A lone tryptophan sits on a helix of our target, a DUF2007 domain-containing protein from Rhodospirillales. Around it lie leucines and alanines, with several acidic side chains farther along the surface. The binder is an antibody Fv, whose heavy (HC) and light (LC) chains are each numbered sequentially. Every structure and outcome here comes from computation, with no affinity measured.

Target sequence: MKELLRTTDPVRLSWLLALLTDAGIEGIVLDTHTSILEGSIGAIPRRLMVAEEDHAAACRLLRDAGEELGA

Starting design: VH: QVQLQQSGPDVVRPGVSVKISCKGSGYTFTDNNYHWVKQSHAKSLEWIGVIRTKKMKTKYNQKFKGKAAITVDKSSSTAYLELARLTSEDSAIYYCASNYGTTGMGYWGQGTSVTVSS VL: DIVLTQSPATLSVTPGDSVSLSCRASQTVLHFIHWYQQKSHESPRLLIKYATQLVSGIPSRFSGSGSGTDFTLSINSVETEDFGMYFCQQFFQGIRTFGAGTKLELK

Computed backbone of the complex, before any changes:
């Protein structure tokens, strides 16, 4: 699995998953090792993950939809 | 550049089948999804379905299940639409389209006219 | 099925006018709307993606707005090359439907 992006915004994450699903790409959401010191669930970043074979296509799709992804 | 070239027009009798081709070029085959769209004489557009070439998965508009079959030939980068048991209601222009790199249909074939004549 | 209702069906204008074309969805489609232009005897052409994003190469006089159920395509100062059909299309949950279109024509 390879990371596309991290976000604390659950609404943004939900529609990004919908875009991936529409393209036939399976996305998985993982936490970034939660600790009690990080506070509420809304403050904990989630990782949007795809299979390595899908990563290039997923990046193109998300950039097309206006997302800024890391290099 | 991305190009989609469709087969020429067909005039057929009711009850037969027709198969329309859409040859693509200028992109990586596994990154492309082929859509088919019907445009009737009323100029309305109806989405028929899509084949996603990465996993060879199809999705159809329910209206066209049993009427349309979408396939692809990897070796020739060609998508196909087969229409079965044609009636006069199937007379239309049929477009193939690609959503390479987006969810919008950014690349379209020139259209294939199908005329069902009794 | 998600129904897209476009209005007006026909819009007659003089070049230089500014116009807005409406597309309403029978249920929320988020911002999962694309807009297409189709000129006479041509294939459709993608204009606006994701409700608001102008496609590269499309003139800046075109813009899109809206989310949820109500969407608008705007053309600031219509030019003669803009006459033709305009379709909205939703792709919510993978099933695509088109509106019936708005015809933009010379008054």
């Amino acid at each position: 699995m390879k990371e596309l992006l991290r976000t604390t915004d659950p609404v943004r994450l939900s529609w990004l998953l919908a875009l991936l699903t529409d393209a036939g790409i399976e996305g998985i959401v993982l936490d970034t090792h939660t600790s009690i010191l990080e506070g509420s669930i809304g403050a904990i970043p989630r990782r949007l993950m795809v299979a390595e074979e899908d990563h290039a296509a997923a990046c193109r799709l998300l950039r097309d939809a206006g997302e800024e992804l890391g290099a | 550049q991305v190009q989609l070239q469709q087969s020429g027009p067909d005039v057929v009798r009711p009850g037969v089948s027709v198969k329309i081709s859409c040859k693509g070029s200028g992109y990586t085959f596994t990154d492309n999804n082929y859509h088919w769209v019907k445009q009737s004489h009323a100029k309305s557009l109806e989405w028929i379905g899509v084949i996603r070439t990465k996993k060879m998965k199809t999705k159809y508009n329910q209206k066209f299940k049993g009427k349309a079959a979408i396939t692809v030939d990897k070796s020739s980068s060609t998508a196909y639409l087969e229409l079965a048991r044609l009636t006069s209601e199937d007379s239309a222009i049929y477009y193939c389209a690609s959503n390479y790199g987006t969810t919008g249909m950014g690349y379209w074939g020139q259209g294939t006219s199908v005329t069902v004549s009794s | 099925d998600i129904v897209l209702t476009q209005s007006p069906a026909t819009l007659s204008v003089t070049p230089g006018d500014s116009v807005s074309l409406s597309c309403r969805a029978s249920q929320t489609v988020l911002h999962f709307i694309h807009w297409y232009q189709q000129k006479s005897h041509e294939s459709p052409r993608l204009l606006i993606k994701y409700a608001t994003q102008l496609v590269s190469g499309i003139p800046s006089r075109f813009s899109g707005s809206g989310s949820g159920t109500d969407f608008t395509l705007s053309i600031n100062s219509v030019e003669t090359e803009d006459f033709g059909m305009y379709f909205c299309q939703q792709f919510f949950q993978g099933i695509r439907t088109f509106g019936a279109g708005t015809k933009l024509e010379l008054k």

Each variant is built on the best design so far, the current lead, and compared with it. Binder residues carry HC or LC, and unlabelled residues belong to the target.

The first variant combines HC R52Y, HC T102S and LC L30I. HC Arg52 forms a salt bridge with Asp22 and hydrogen-bonds to its backbone, HC Thr102 hydrogen-bonds to Asp64, and LC Leu30 grazes Trp15. How does this variant stack up against the starting design on binding?

Prediction: Ahead of it. HC Tyr52 gives up the salt bridge but keeps the backbone bond and lies against Ala23 and Gly24, small residues that plausibly leave room for a flat ring. HC Ser102 and LC Ile30 behave like their predecessors. No change is isolated, and all three carry forward into the current lead.

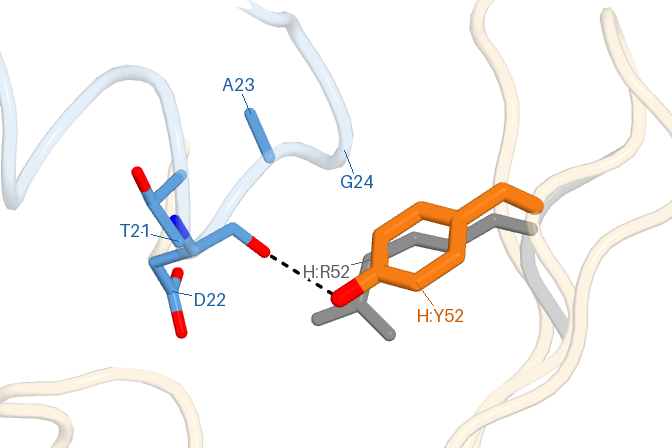
HC R52Y beside Thr21, Asp22, Ala23 and Gly24, with the old side chain gray, the new one orange and target residues blue. Here and below, any dashes link polar atoms that lie close in one sampled model; the text goes by what most predictions agree on, which may be fewer bonds.

Next come HC D31N and HC T103N. HC Asp31 rests on Ala57 and pairs with Arg60, while HC Thr103, in CDR-H3, brushes Leu19, Asp22, Leu61 and Asp64. Do these changes favor or disfavor complex formation?

Prediction: Strongly disfavored. No reliable pose emerges. An amide cannot form the salt bridge to Arg60, which may contribute, but either change could be responsible.

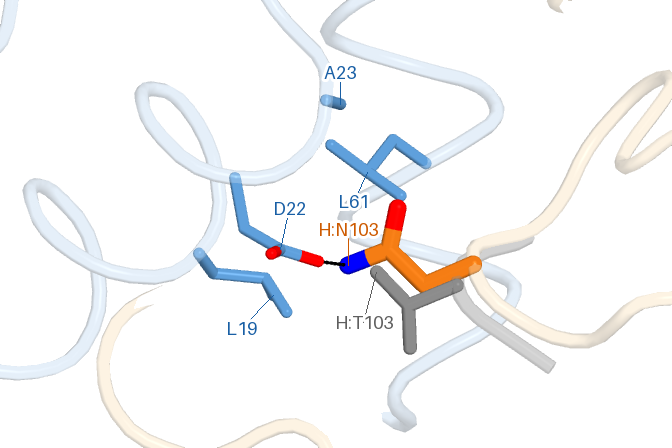
HC T103N near Leu19, Asp22, Ala23 and Leu61.

Now HC D31N, at the Arg60 contact, joins LC Y50L. LC Tyr50 lies against Leu19, Asp64 and Ala65 and hydrogen-bonds to Asp64. Is this pair likely to make the binder stickier?

Prediction: No, likely far less sticky. The complex cannot be modelled with confidence. Leucine has neither tyrosine's ring nor its hydroxyl, so the variant may lose polar anchors on both chains.

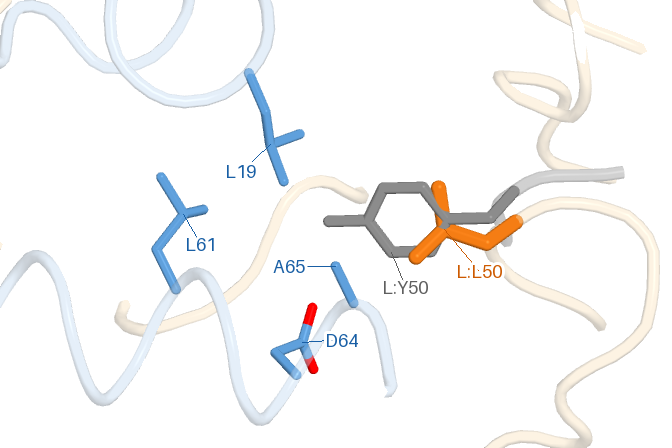
LC Y50L near Leu19, Leu61, Asp64 and Ala65.

HC G101T and HC T103R both enlarge CDR-H3 residues. HC Gly101 skims Arg60, Leu61 and Asp64, and HC Thr103 sits lightly between Asp22 and Asp64. Will they let the binder engage the target more strongly?

Prediction: No, much less strongly. Arginine might seem suited to those acids, yet no dependable binding mode appears. Crowding is possible, though there are no contacts to confirm it.

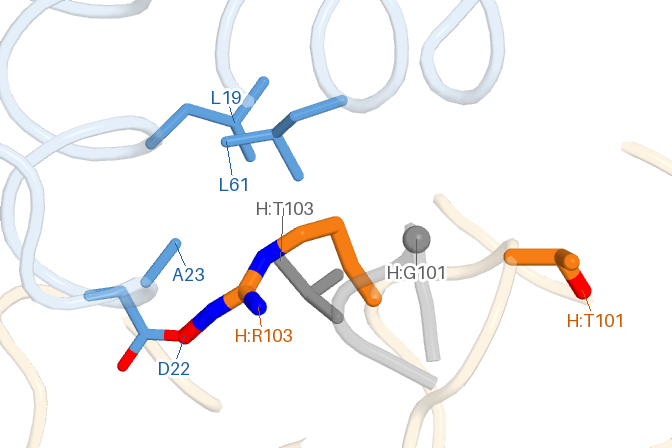
HC T103R and HC G101T with Leu19, Asp22, Ala23 and Leu61.

Consider HC T103D, HC M105L and LC H31K. HC Thr103 lies close to the same two acids, HC Met105 makes no consistent target contact, and LC His31 leans on Trp15. What is the verdict?

Prediction: Highly detrimental. The binder's placement becomes uncertain, leaving no way to separate the two new charges from a possible effect of HC Leu105 on loop shape.

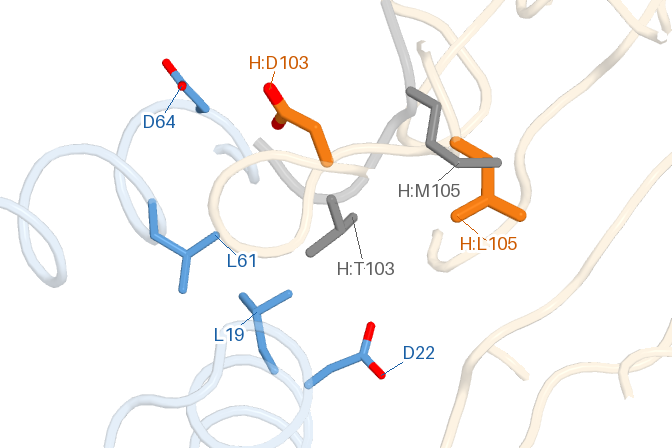
HC T103D and HC M105L with Leu19, Asp22, Leu61 and Asp64.

Another variant combines HC T103D and LC H31K with HC G101L. It replaces the histidine on Trp15 and two residues that graze Leu61 and Asp64. How does its binding compare with the current lead's?

Prediction: Behind it. HC Leu101 nestles against Ala23, Ala57, Arg60 and Leu61, and HC Asp103 pairs with Arg60 but sits near the like-charged Asp64. LC Lys31 fails to hold Trp15, and HC Lys54 loses Glu53 and Asp54. The losses at the edges may outweigh the gains in the middle.

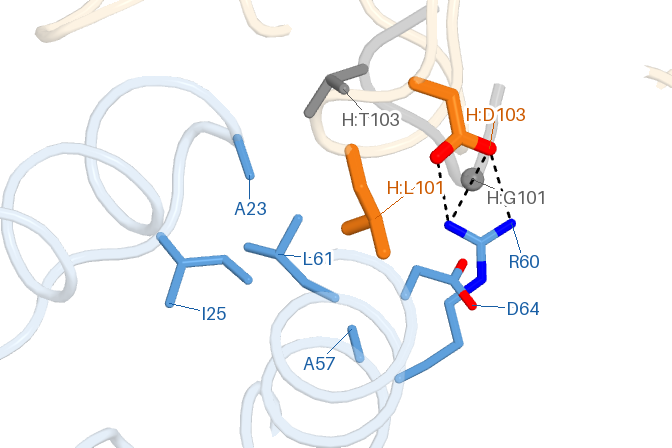
HC G101L and HC T103D near Ala23, Ala57, Arg60, Leu61 and Asp64, with the old binder laid onto the new pose.

HC K55I replaces a lysine salt-bridged to Asp54, and LC F91W enlarges a ring resting on Asp22. Is complex formation favored or disfavored?

Prediction: Heavily disfavored. No convincing arrangement is found. Isoleucine cannot pair with an acid and tryptophan may be too large, but neither effect is tested alone.

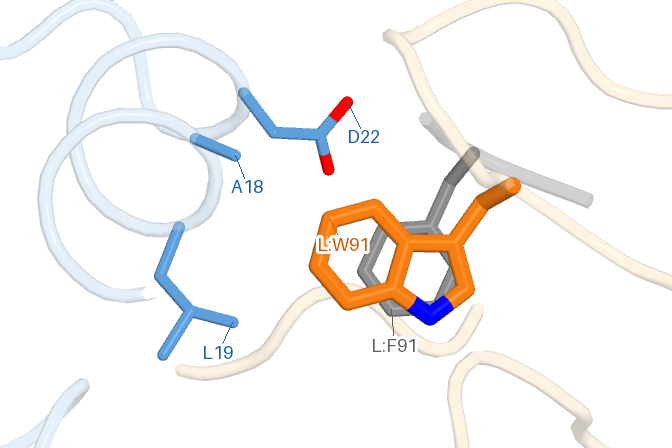
LC F91W beside Ala18, Leu19 and Asp22.

HC K55A and LC F91R alter those same contacts with Asp54 and Asp22, while LC F32M replaces a ring covering Trp15, Ala18 and Leu19. Is the binder likely to become stickier?

Prediction: No, likely much less sticky. Without a trustworthy structure, we can only infer that removing a salt bridge and two aromatic rings leaves a poorer match to the site.

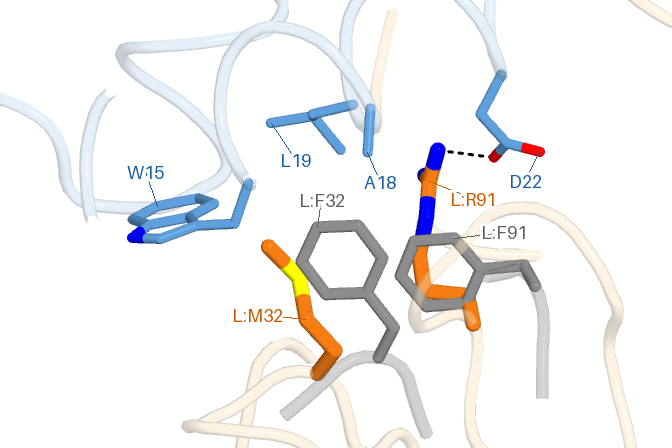
LC F32M and LC F91R with Trp15, Ala18, Leu19 and Asp22.

Take HC G101N with LC Y50W. The glycine just reaches Arg60, Leu61 and Asp64, and the tyrosine hydrogen-bonds to Asp64 beside Leu19 and Ala65. Will this variant engage the target more strongly?

Prediction: No, far less strongly. Its pose is unresolved. Tryptophan is still aromatic, but its greater bulk and missing hydroxyl may suit this spot poorly.

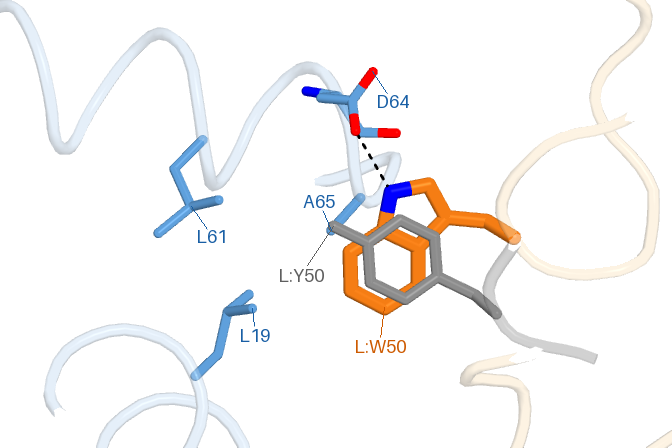
LC Y50W near Leu19, Leu61, Asp64 and Ala65.

HC K54R, HC T103V and LC K49D arrive together. HC Lys54 contacts Glu53 and pairs with Asp54, HC Thr103 makes only glancing contacts, and LC Lys49, a framework residue, pairs with Asp64. What is the verdict on this trio?

Prediction: Very detrimental. No clear docking geometry results. The charge reversal is a natural suspect, since it could turn attraction to Asp64 into repulsion, though the milder changes may matter too.

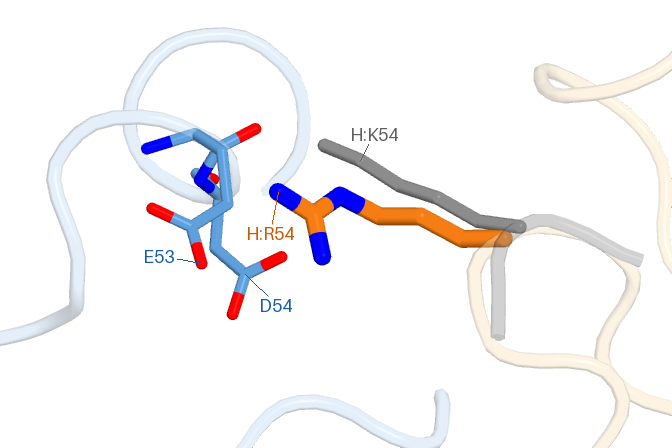
HC K54R beside Glu53 and Asp54, with the variant laid onto the earlier design's pose.

HC D31E lengthens the acid paired with Arg60, and HC G101N replaces the glycine skimming that same arginine. Where does this variant stand against the current lead on binding?

Prediction: Roughly level, so it is not kept. HC Glu31 preserves the salt bridge but leaves Ala57, while HC Asn101 touches and hydrogen-bonds to Arg60. Asparagine seems tolerable here, which points toward LC Y50W as the trouble in its earlier pairing.

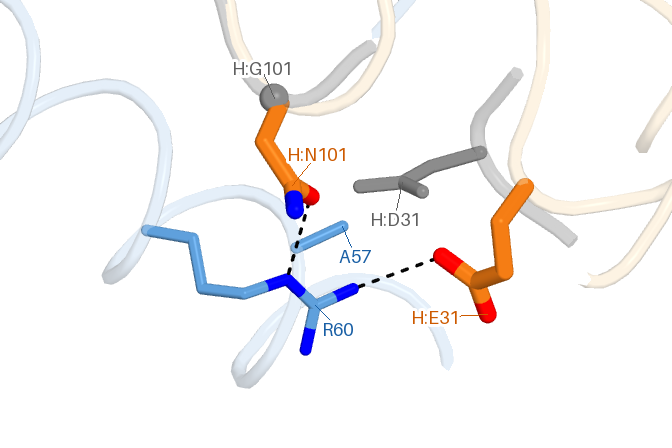
HC G101N and HC D31E with Ala57 and Arg60.

LC H31K and LC F32G change neighbors in CDR-L1. The histidine rests on Trp15, and the phenylalanine on Trp15, Ala18 and Leu19. Do they favor or disfavor the complex?

Prediction: Strongly favored, and both join the current lead. LC Lys31 lies against Trp15, which LC Gly32 hardly reaches. Elsewhere, HC Tyr52 and HC Thr103 settle onto Asp22, and HC Lys59 hydrogen-bonds to the Thr21 backbone. Removing the ring may let the binder seat differently. LC H31K also appeared in two weaker variants, so any benefit from it probably depends on context.

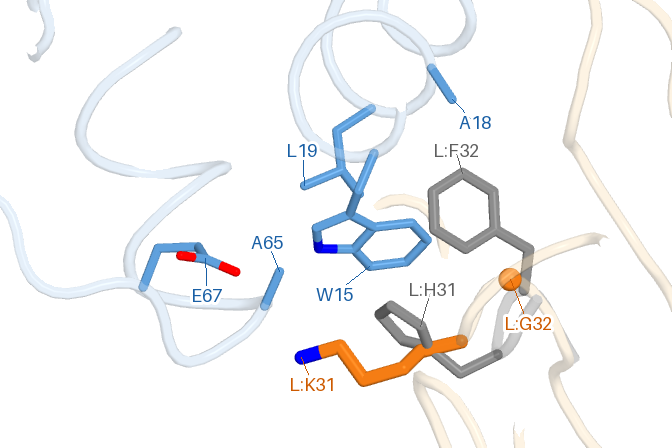
LC F32G and LC H31K with Trp15, Ala18, Leu19, Ala65 and Glu67.

Next are HC N33F, HC Y52I and LC Y50M. HC Asn33 grazes Ala23, HC Tyr52 covers Asp22 through Gly24, and LC Tyr50 now touches Trp15 as well as Leu19, Asp64 and Ala65. Are these changes likely to add stickiness?

Prediction: No, the binder is likely far less sticky. HC Phe33 gains a hold on Ala23, but HC Ile52 only brushes Gly24, and LC Met50 keeps just Trp15 and Ala65. Both tyrosines' hydrogen bonds vanish, suggesting that hydrophobicity alone cannot replace them.

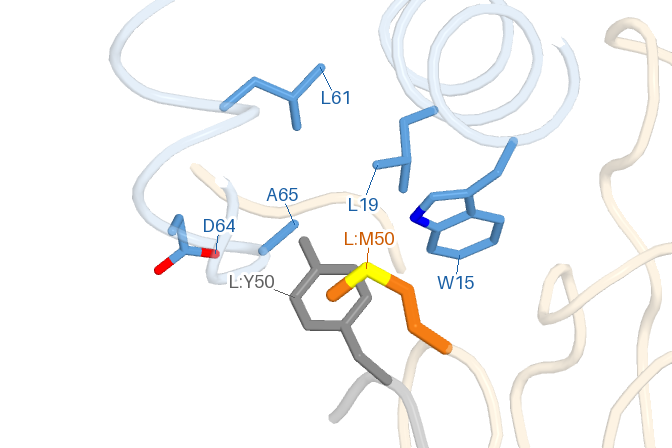
LC Y50M with Trp15, Leu19, Leu61, Asp64 and Ala65.

Now try HC D31Q, LC Y50S and LC F92M. In the current lead, HC Asp31 only skims Arg60, LC Tyr50 reaches both Trp15 and Asp64, and LC Phe92 sits on Ala18. Will the binder engage more strongly?

Prediction: No, much less strongly. LC Met92 spreads over Ser14, Trp15 and Ala18, but LC Ser50 scarcely meets the target and HC Gln31 has no stable contact. Despite new polar contacts elsewhere, HC Tyr52 loses Asp22 and Ala23. Serine is probably too short to stand in for tyrosine.

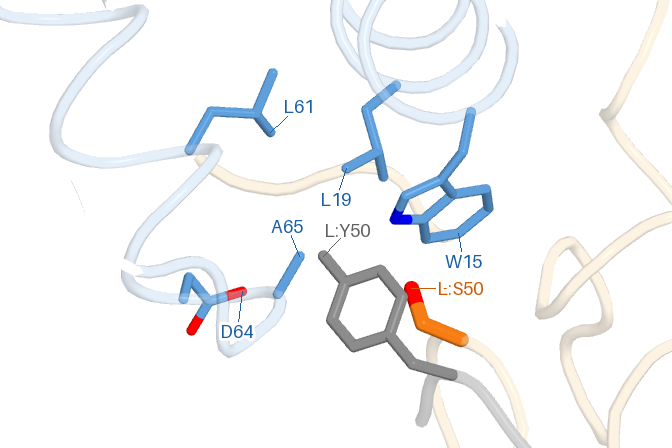
LC Y50S with Trp15, Leu19, Leu61, Asp64 and Ala65.

HC G101L and HC T103D return alongside LC L54S. HC Gly101 brushes Arg60, Leu61 and Asp64, HC Thr103 rests on Asp22, and LC Leu54 has no lasting target contact. What is the verdict here?

Prediction: Neutral, and the current lead stays. HC Leu101 meets Arg60 and Leu61, HC Asp103 sits near the like-charged Asp64, and HC Ser102 moves its hydrogen bond from Asp64 to Asp22. Gains and losses appear to cancel, so these CDR-H3 positions can accept other side chains in some settings.

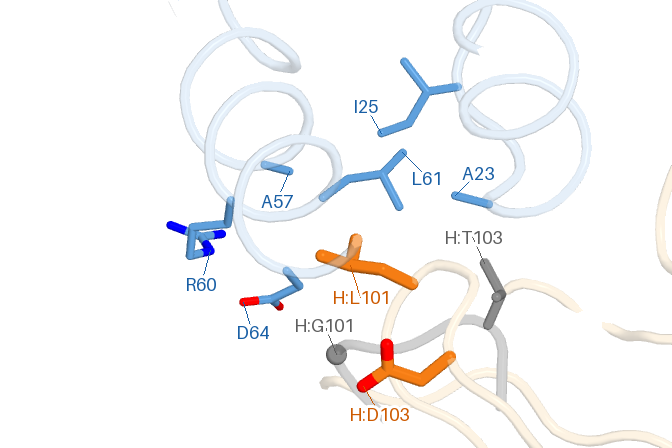
HC G101L and HC T103D near Ala23, Arg60, Leu61 and Asp64, with the old binder laid onto the new pose.

The best design overall carries HC R52Y, HC T102S, LC L30I, LC H31K and LC F32G. It is predicted to be far better than the start, with a confidently modelled interface.

Final design: VH: QVQLQQSGPDVVRPGVSVKISCKGSGYTFTDNNYHWVKQSHAKSLEWIGVIYTKKMKTKYNQKFKGKAAITVDKSSSTAYLELARLTSEDSAIYYCASNYGSTGMGYWGQGTSVTVSS VL: DIVLTQSPATLSVTPGDSVSLSCRASQTVIKGIHWYQQKSHESPRLLIKYATQLVSGIPSRFSGSGSGTDFTLSINSVETEDFGMYFCQQFFQGIRTFGAGTKLELK

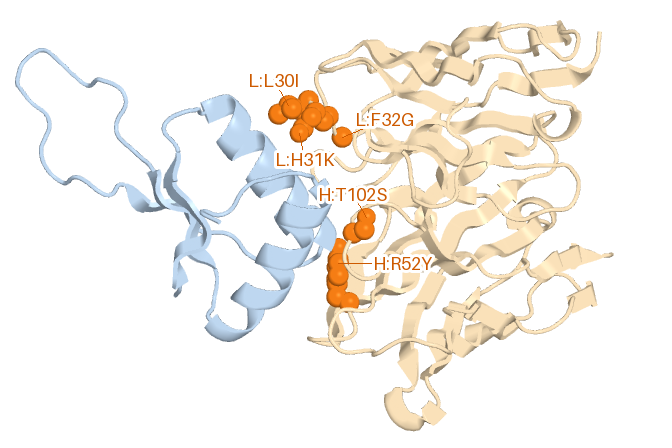
The final complex, with the target pale blue, the binder pale orange and side chains that differ from the start as orange spheres.

So what does this target want? The predictions favor tyrosines that combine packing with hydrogen bonding: HC Tyr52 over Asp22 through Gly24, and LC Tyr50 against Trp15, Leu19 and Asp64. Along the tryptophan's helix, they favor nonpolar contact from LC Ile30, LC Phe91, LC Phe92 and the long side chain of LC Lys31, with tiny LC Gly32 among them. The acids are met by positive partners: HC Lys54 and HC Lys55 at Asp54, LC Lys49 at Asp64, and LC Arg96 at Asp22. Small, polar HC Ser102 and HC Thr103 fill in at Asp64 and Asp22.

The predictions disfavor variants that replace either tyrosine or LC Phe91, or that remove or reverse the charge of HC Lys55 or LC Lys49. Because the changes always came in groups, each of these single-position preferences remains an inference.